The surface this nanobody covered on its target, the UPF0235 protein C7378_2053 from Terriglobia, ran from the end of a helix near the N-terminus, through a short turn, to the very end of the chain and a neighbouring loop. It mixed exposed hydrophobic side chains with backbone groups and charged residues.

Target sequence: MSRFKSAENSAELRARLVREGSLILEIKVIPRAPVSGVAERMANGALKIKVAAPPEKGKANDEVCAVLAEYLDVPKRNVEVMLGHTSHQKRVRVVI

Starting nanobody: QVQLVESGGGLVQAGGSLRLSCAASGYTSRISGAGWFRQAPGKEREGVAAMNVASGFALYADSVKGRFTISRDKGKNTVYLQMDSLKPEDTATYYCAALDRRRPGWKNGHWGQGTQVTVSS

Backbone model:
Amino acid sequence: MSRFKSAENSAELRARLVREGSLILEIKVIPRAPVSGVAERMANGALKIKVAAPPEKGKANDEVCAVLAEYLDVPKRNVEVMLGHTSHQKRVRVVI
Amino acid sequence: QVQLVESGGGLVQAGGSLRLSCAASGYTSRISGAGWFRQAPGKEREGVAAMNVASGFALYADSVKGRFTISRDKGKNTVYLQMDSLKPEDTATYYCAALDRRRPGWKNGHWGQGTQVTVSS
């Protein structure tokens, strides 16, 4: 169940990236998780991302970008935090 | 300004191949990405392939994955779409588009006027 839902979400976001040339994603960070990864889409449309790194400073932001890059199969440099650098709620841009 | 000109369209039998070209001119240093779109009569325009022009990273629509390849000649400011194993449903007007480095998204980018691809049975 969860693998199927994750695969569909990733494919949908990749299709939007092709269609629009960029994505804006609302992210809720779950800090201090045992394993980093994309968890689920929340009811408000935000994407919940677990990070093993501490929640503050650039380490969490770098890990969010790395997790999203792997999830979407895009280069990490194509993923950038736009807003919420010090917040658990972030706005992230993905470009082609 | 940036101008894009497509070429390479034509009539081809199913199973055949075509290579589309998109030559860019003008202030091309502002281009960060390139893409191909297509529109058949009575249908909405759809994205086919896109790439980052610096890294070469590419993405494809599911309907063309494995059959189409986007590529770039850095020296000629030209982007290509190699189309193999063509099917009648690939018949459409194909447009190239370029992403502007400063304003992401195809709507803020540059577009060609299109080239017709017709795939017969």
């Amino acid at each position: 169940m969860s693998r199927f839902k994750s695969a569909e979400n990733s494919a949908e976001l990749r299709a939007r990236l092709v269609r629009e040339g960029s994505l804006i994603l609302e992210i809720k960070v779950i800090p201090r998780a045992p394993v980093s990864g994309v968890a689920e889409r929340m009811a408000n449309g935000a994407l919940k991302i677990k990070v093993a790194a501490p929640p503050e400073k650039g380490k969490a932001n770098d890990e969010v970008c790395a997790v999203l890059a792997e999830y979407l199969d895009v280069p990490k440099r194509n993923v950038e935090v736009m807003l919420g650098h010090t917040s658990h709620q972030k706005r992230v841009r993905v470009v082609i | 300004q940036v101008q894009l000109v497509e070429s390479g369209g034509g009539l081809v039998q199913a199973g055949g191949s075509l290579r589309l070209s998109c030559a860019a001119s003008g202030y091309t240093s502002r281009i960060s990405g390139a893409g191909w779109f297509r529109q058949a009569p009575g249908k909405e325009r759809e994205g086919v392939a896109a790439m980052n022009v610096a890294s070469g990273f590419a993405l494809y629509a599911d309907s063309v994955k494995g059959r189409f390849t986007i590529s770039r000649d850095k020296g000629k400011n030209t982007v290509y779409l190699q189309m193999d194993s063509l099917k009648p449903e690939d018949t459409a007007t194909y447009y190239c588009a370029a992403l502007d480095r400063r304003r992401p998204g195809w709507k803020n980018g540059h577009w060609g006027q299109g080239t017709q691809v017709t795939v017969s049975s």

All the structures and binding outcomes here came from computation, and none was measured. Numbering is sequential along each chain, with no antibody scheme applied. Each round was built on the best design so far, which I call the reference. Changed residues are always the binder's, and the partners they touch are the target's.

Round 1 was Phe57Glu in CDR2, where the phenyl ring had rested on the target's Asp73, Val74 and Pro75. Applied to this binder, the change yielded a much looser predicted binder, and it was dropped. No reliable pose emerged. The likely trouble was losing a ring that covered valine and proline while bringing a negative charge near Asp73.

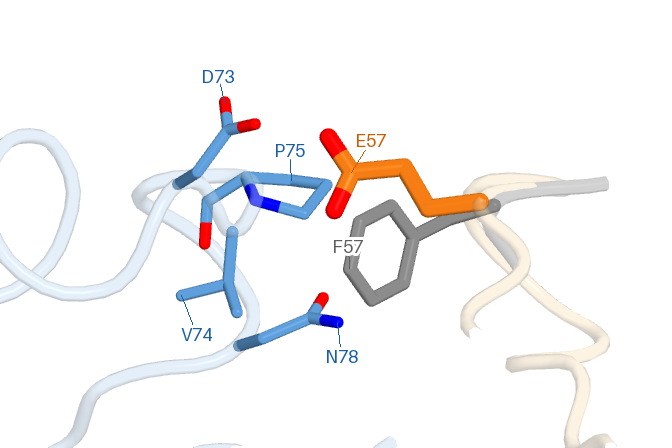
Phe57Glu laid onto the earlier pose near Asp73, Val74 and Pro75, with the old side chain gray, the new one orange and target residues blue. Only one of the repeated predictions is pictured each time, with dashes for its possible hydrogen bonds; some don't hold up in repeat predictions, and the text doesn't count them.

Round 2 tried Ala50Tyr, at a CDR2 position whose methyl group touched Ile96, the target's last residue. Basically, it pushed predicted binding sharply downward. The variant could not be placed with confidence, and I suspect a tyrosine ring needed more room than there was beside Ile96.

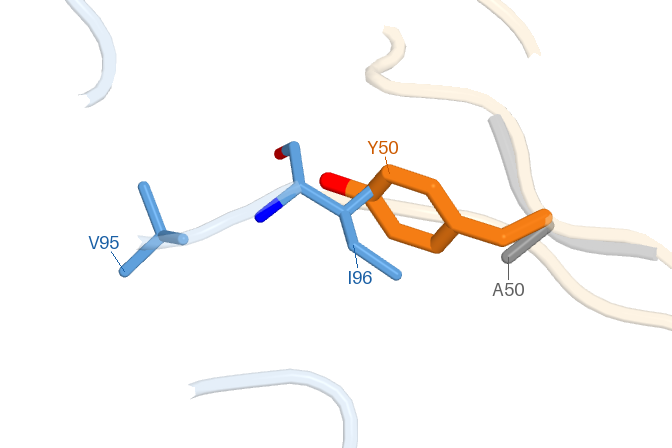
Ala50Tyr laid onto the earlier pose, with the target's Val95 and Ile96.

Round 3 was Asn52Tyr, also in CDR2. The asparagine had packed against Ile96 and hydrogen-bonded to its backbone. Following this change, the binder was predicted to hold the target less tightly. The pose was uncertain, but a long, rigid ring would probably struggle to stand in for a compact polar group there.

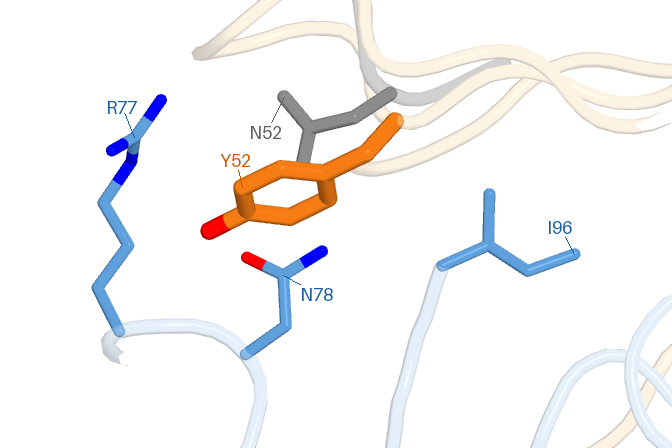
Asn52Tyr laid onto the earlier pose, with the target's Arg77, Asn78 and Ile96.

Round 4, Leu59Gly, removed a CDR2 side chain that lay against Leu17 and Val18 on the target's helix. With that change made, the binder was expected to bind worse, and the starting design remained the reference. No dependable pose was found. Glycine presumably left the hydrophobic patch uncovered and may also have made the local backbone more flexible.

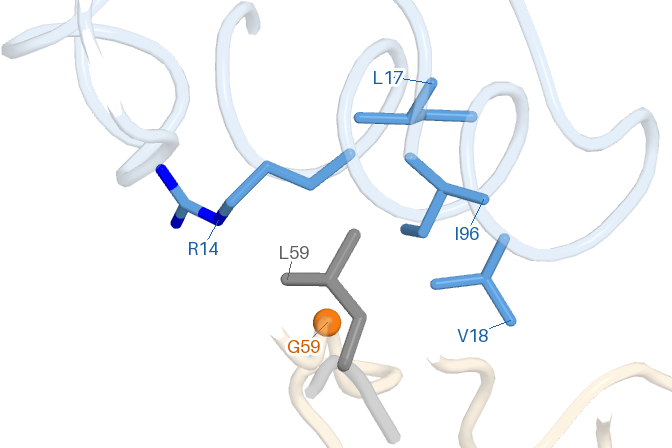
Leu59Gly beside the target's Arg14, Leu17, Val18 and Ile96.

Round 5 moved to CDR3 with Gly105Arg. The glycine had only grazed the target's turn at Glu20, Gly21 and Ser22. The change yielded a tighter binder in the prediction and became the reference. Arg105 formed a salt bridge with Glu20, packed against it and hydrogen-bonded to its backbone, while the binder's Pro104 gained a backbone hydrogen bond to Ser22. A long, positive side chain plausibly suited an acidic residue that glycine could hardly reach.

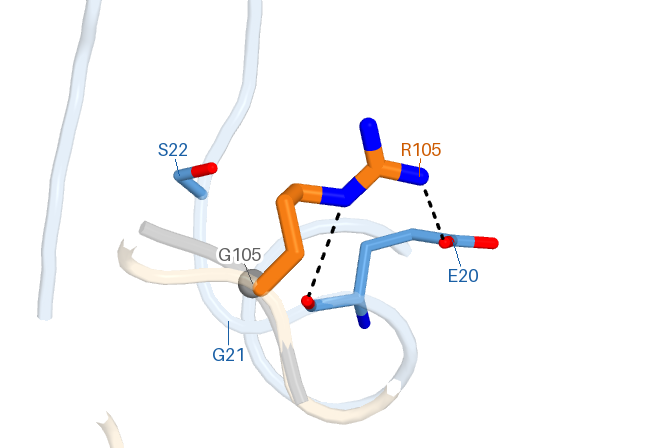
Gly105Arg with the target's Glu20, Gly21 and Ser22.

Round 6 was Ala50Ile, replacing the small contact with Ile96. It moved predicted binding essentially nowhere, so alanine stayed. Ile50 reached Val18 as well as Ile96, and the binder's Phe57 and Leu59 also came into contact with Ile96. This design apparently had room for isoleucine, though the extra packing brought no evident benefit.

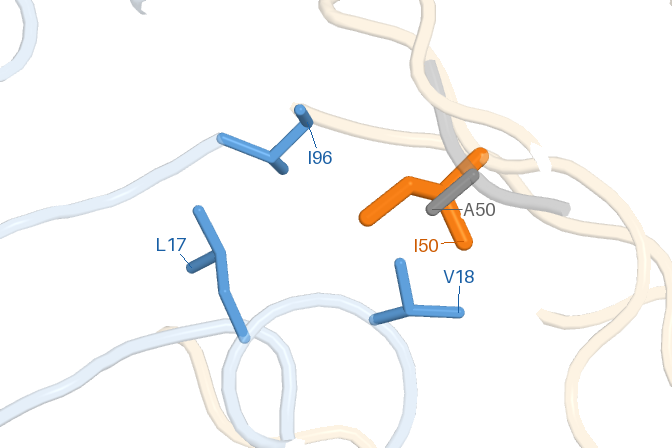
Ala50Ile with the target's Leu17, Val18 and Ile96.

Round 7, Asn52Asp, put a charge on the residue that hydrogen-bonded to the backbone of Ile96. Afterwards the binder was predicted to bind about as tightly as the reference, which was kept. Asp52 still packed on Ile96 but exchanged that hydrogen bond for a salt bridge with Arg77 and a hydrogen bond to Asn78. It looked like an even trade between two ways of satisfying a small polar side chain.

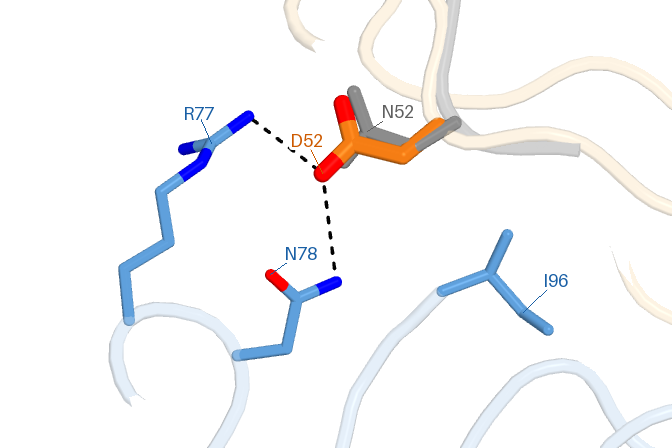
Asn52Asp with the target's Arg77, Asn78 and Ile96.

Round 8 was Asn108Trp, at a CDR3 position with no consistent target contact. With tryptophan there, the binder was expected to bind better, and this became the reference. Trp108 lay on Glu20 and Gly21 and hydrogen-bonded to the backbone of Val18 and Arg19. Glycine leaves the backbone exposed, so the turn probably made a good seat for a broad, flat ring.

The rest of CDR3 adjusted too. The binder's Trp106, which had started out on that turn, now packed on the target's Arg93 and made a backbone hydrogen bond to Ser22. Pro104 lost its contacts with Ser22 and Val95, and Arg105 stopped packing on Glu20 and came near the like-charged Arg93. The predicted gain may therefore have reflected the whole rearrangement.

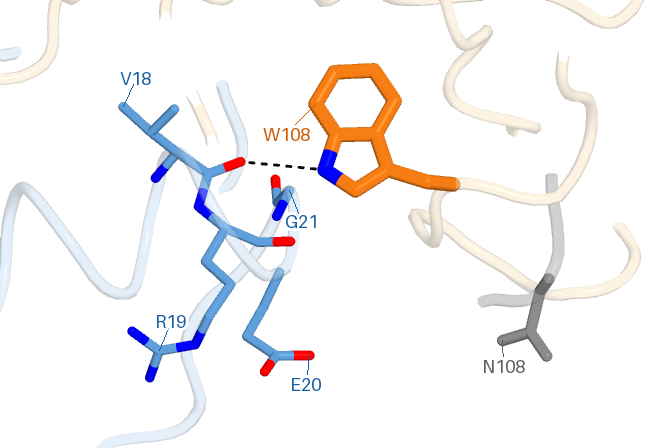
Asn108Trp with the target's Val18, Arg19, Glu20 and Gly21, the old binder laid onto the new pose.

Round 9 combined Phe57Trp + Leu59Ile + Leu99Ile. Phe57 had covered Asp73, Val74 and Pro75, Leu59 had touched Leu17, Val18 and Ile96, and Leu99 in CDR3 had rested on Gly21. Together they yielded a tighter predicted binder, and all three were carried forward. Trp57 spanned Val74, Pro75 and Ile96, Ile59 packed on Arg14 and Val18, and Ile99 touched Gly21 and Ile96. The binder's Trp108 also reached Ile96, and Arg105 no longer sat close to Arg93. Fuller hydrophobic coverage of Ile96 was a reasonable explanation, but no single change could be credited.

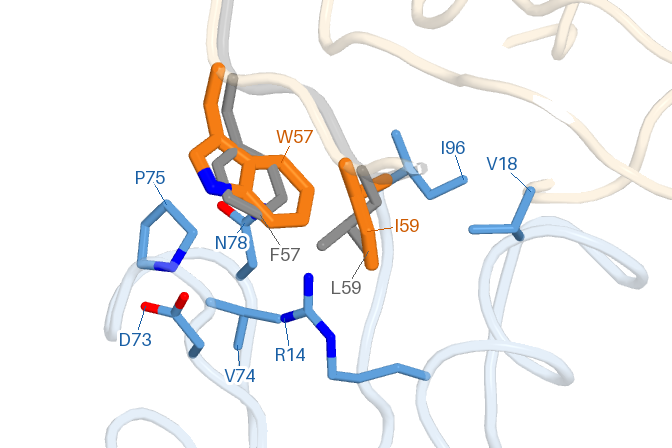
Phe57Trp and Leu59Ile with the target's Arg14, Val18, Val74, Pro75 and Ile96.

Round 10 was Ala50Leu + Ile59Asn + Ile99Asn. The old residues had touched Ile96, the Arg14 and Val18 patch, and Gly21 and Ile96, respectively. The set pushed predicted binding far downward and was discarded. Leu50 packed on Val18 and Ile96, but Asn59 only brushed the target and Asn99 had no steady contact. The pose shifted, giving the binder's Phe37, Gly47 and Trp108 new contacts around the turn while Asn52 lost hold of Ile96. Added bulk, lost hydrophobic packing or both could have been responsible.

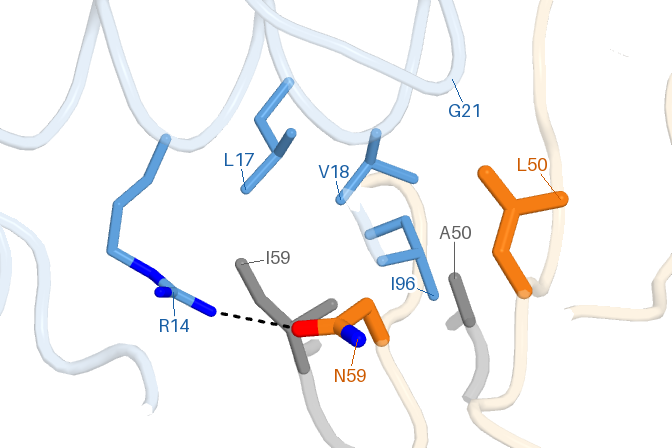
Ile59Asn and Ala50Leu with the target's Arg14, Val18, Gly21 and Ile96.

Round 11 tried Met51Asp + Asn52Gly + Ile59Ser, all in CDR2. Met51 had scarcely touched Ile96, Asn52 had hydrogen-bonded to its backbone, and Ile59 had packed on Arg14 and Val18. Following these changes, the binder was predicted to bind far less tightly, and no trustworthy pose remained. Stripping contacts from both Ile96 and the helix probably hurt, and the new charge at 51 may have disturbed the nanobody itself.

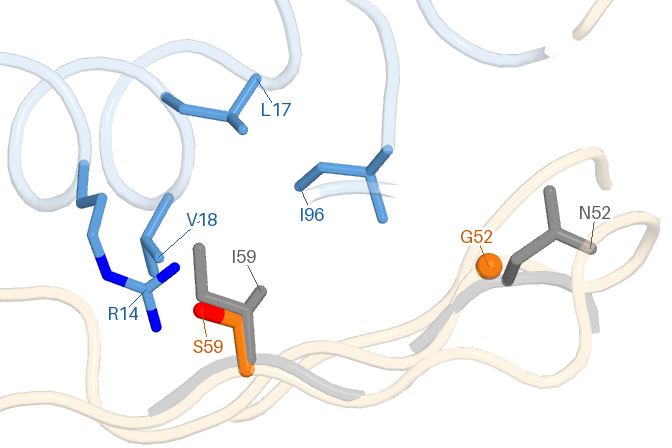
Ile59Ser and Asn52Gly laid onto the earlier pose, with the target's Arg14, Leu17, Val18 and Ile96.

Round 12 was Lys107Gln, at a CDR3 residue that only skimmed Glu20. With this change, the binder was expected to bind about equally well, and lysine was retained. Glutamine skimmed Glu20 in the same way, suggesting that the lysine's charge had contributed little.

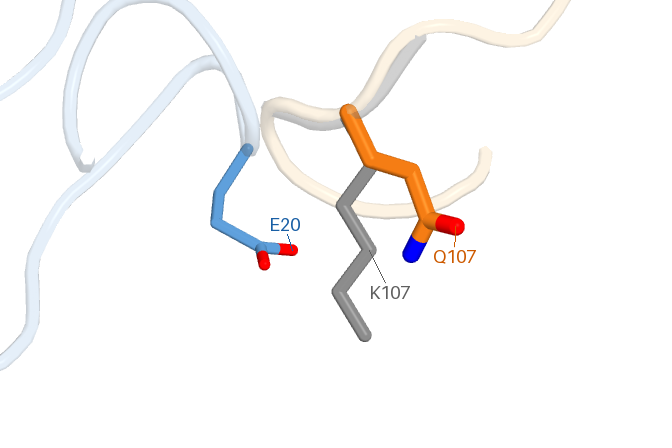
Lys107Gln near the target's Glu20.

Round 13 combined Ser55Thr + Trp106Ala + Trp108Phe. Ser55 in CDR2 had barely reached Arg77. Trp106 had packed on Arg93 and Val95 with a backbone hydrogen bond to Ser22, and Trp108 had covered the turn and Ile96. The combination yielded a much looser binder in the model. Thr55 stayed marginal, Ala106 only grazed Glu20, and the binder's Ala50 lost Ile96. Phe108 still packed on the turn and Ile96 but lacked the hydrogen bonds to Val18 and Arg19, consistent with having no indole NH. The tryptophan replacements were the likely culprits, in unknown proportions.

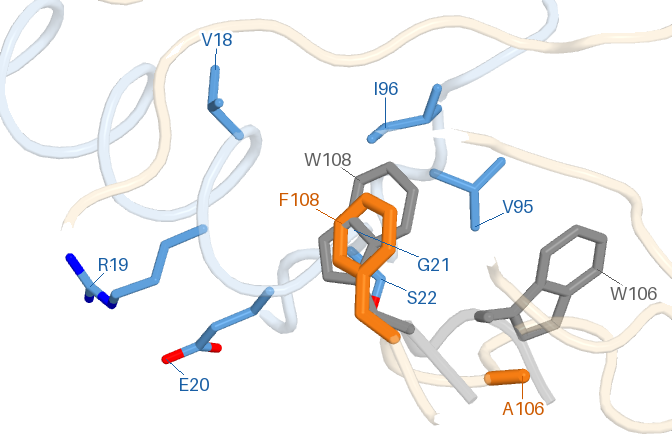
Trp108Phe and Trp106Ala with the target's Val18 to Ser22, Val95 and Ile96.

Round 14, Ile99Gln, replaced the side chain packed on Gly21 and Ile96. Basically, it left predicted binding where it was, and isoleucine stayed. Gln99 hydrogen-bonded to the backbone of Gly21 instead of packing, while the binder's Trp106 lost its bond to Ser22 and Lys65 moved away from the like-charged Arg14. Position 99 seemed able to accept a polar residue that could reach a partner.

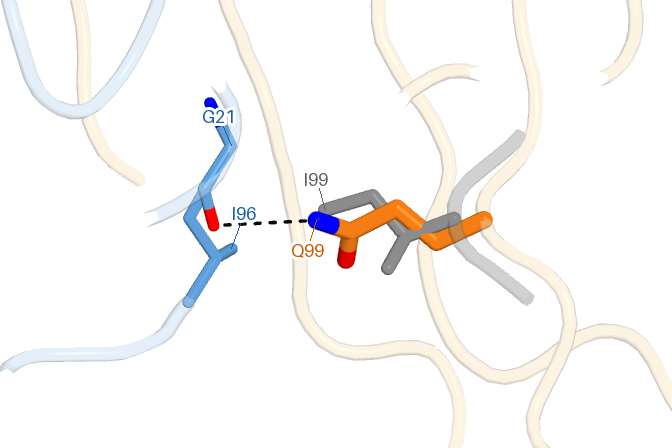
Ile99Gln with the target's Gly21 and Ile96.

Round 15 was Trp57Tyr + Ile59Leu + Trp108Met. Trp57 had covered Val74, Pro75 and Ile96, Ile59 had sat on Arg14 and Val18, and Trp108 had packed and hydrogen-bonded along the turn. After these changes, the binder was predicted to hold the target much less tightly. Tyr57 kept Val74 and Pro75 and hydrogen-bonded to the backbone of Asp73, and Leu59 packed on Leu17, Val18 and Val74. Met108, however, had no steady contact. The pose shifted, and the binder's Pro104 took over Ser22 and Val95 as Trp106 let go. Losing the ring at 108 was my main suspect, though this round did not isolate it.

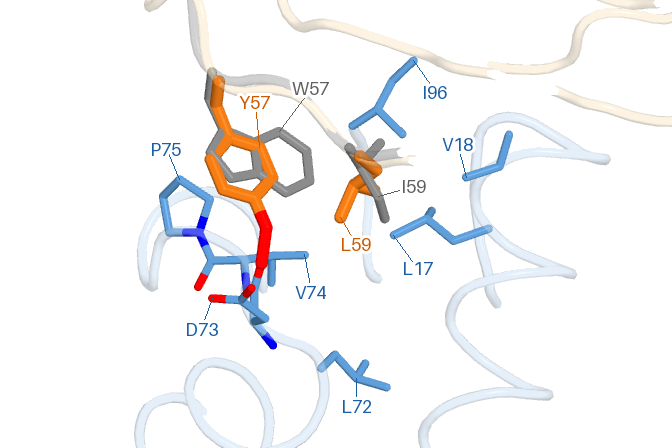
Trp57Tyr and Ile59Leu with the target's Leu17, Val18, Asp73, Val74, Pro75 and Ile96.

Round 16 tried Ile59Ala + Trp106Asn + Lys107His. Ile59 had packed on Arg14 and Val18, Trp106 had engaged Ser22, Arg93 and Val95, and Lys107 had been at the fringe of Glu20. With all three made, the binder was expected to bind far worse. Ala59 hardly reached Val18, Asn106 only brushed the turn, and His107 remained peripheral. The binder's Trp108 also lost Ile96. Shrinking hydrophobic side chains on both the helix and the strand probably mattered most.

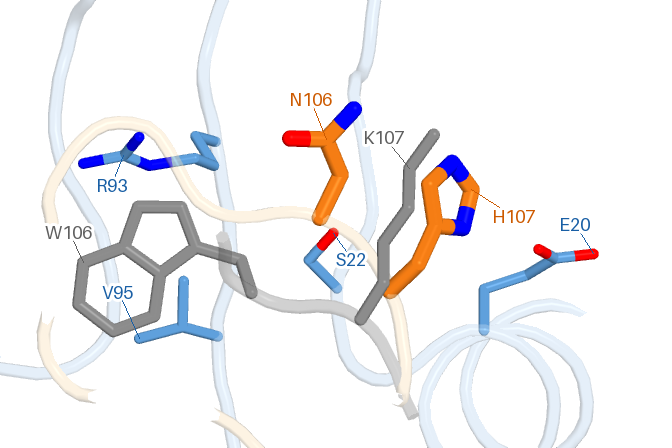
Trp106Asn and Lys107His with the target's Glu20, Ser22, Arg93 and Val95.

Round 17 tested Ala50Leu alone, at the alanine touching Ile96. It yielded a much looser predicted binder. Leu50 reached both Val18 and Ile96, but the binder's Ile99 lost Gly21, Trp106 lost its bond to Ser22, and Trp108 exchanged its hydrogen bond to the Val18 backbone for one to that of Glu20. Leucine seemed to nudge CDR3 out of place, which could also have contributed in round 10. Isoleucine had been tolerated before Trp108 and the round 9 changes arrived, so either side-chain shape or a more crowded interface could explain the difference.

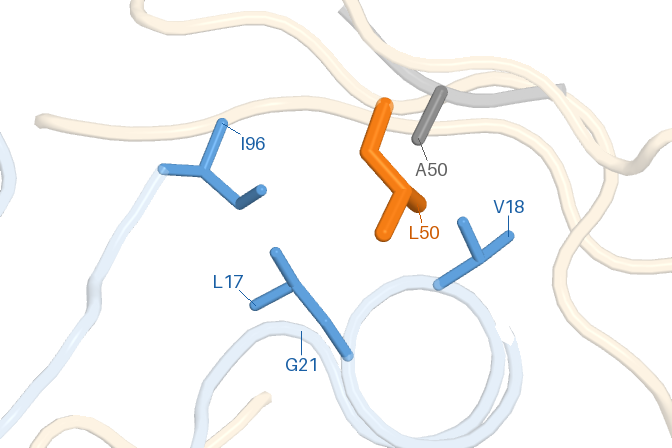
Ala50Leu with the target's Leu17, Val18, Gly21 and Ile96.

Round 18 was Asn52Met + Trp106Asp + Lys107Asn. Asn52 had hydrogen-bonded to the Ile96 backbone, Trp106 had lain on Arg93 and Val95, and Lys107 had skimmed Glu20. These changes pushed predicted binding steeply downward. Met52 packed on Asn78 and Ile96 without the hydrogen bond, and Asp106 and Asn107 made only glancing contact. The binder's Ala50 lost Ile96 and Ile99 lost Gly21. New salt bridges, from the binder's Asp62 to Arg14 and from its Lys65 to Asp73, apparently could not make up for the losses.

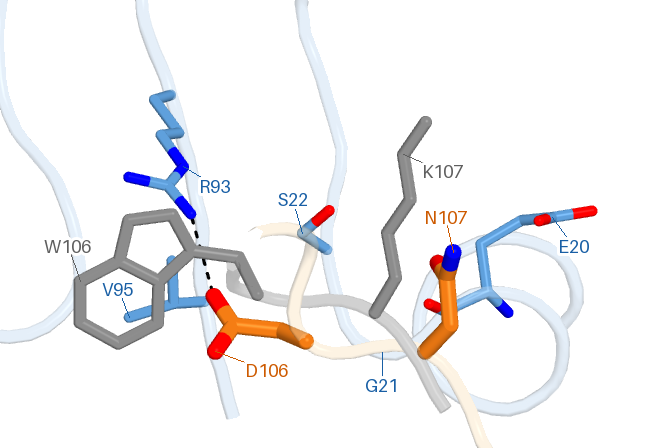
Trp106Asp and Lys107Asn with the target's Glu20, Gly21, Ser22, Arg93 and Val95.

The best design overall was the one from round 9, carrying Phe57Trp + Leu59Ile + Leu99Ile + Gly105Arg + Asn108Trp. It was predicted to bind far better than the starting nanobody, although its modelled interface was only moderately confident.

Final sequence: QVQLVESGGGLVQAGGSLRLSCAASGYTSRISGAGWFRQAPGKEREGVAAMNVASGWAIYADSVKGRFTISRDKGKNTVYLQMDSLKPEDTATYYCAAIDRRRPRWKWGHWGQGTQVTVSS

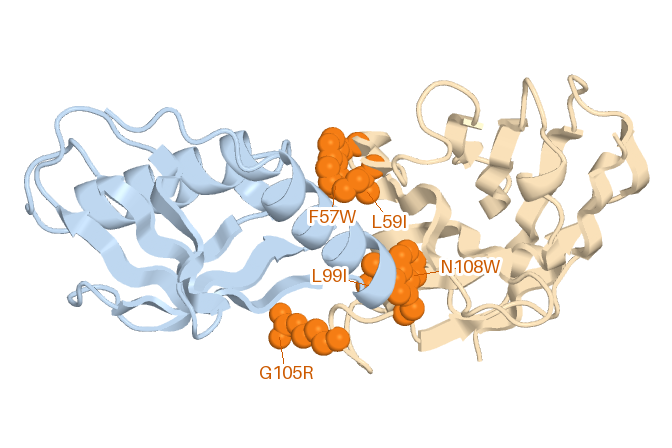
The whole final complex, with the target pale blue, the binder pale orange and the side chains that differ from the start shown as orange spheres.

For this target, the predictions favored hydrophobic coverage around Ile96, together with hydrogen bonds to exposed backbone. In CDR3, that meant tryptophan at 108 on the turn around Gly21, and tryptophan at 106 against Arg93 and Val95, although 106 was only ever replaced alongside other changes. Arginine at 105 helped when it was introduced beside Glu20, but was not among the main contacts of the final model. Positions 99 and 107 each accepted glutamine.

In CDR2, the predictions favored a large aromatic at 57 over Val74 and Pro75, a branched hydrophobic residue at 59 over Val18, a compact polar residue at 52 and alanine at 50. They argued against glutamate at 57, leucine or tyrosine at 50, tyrosine at 52, small or polar residues at 59, and combinations that gave up the tryptophan at either 106 or 108.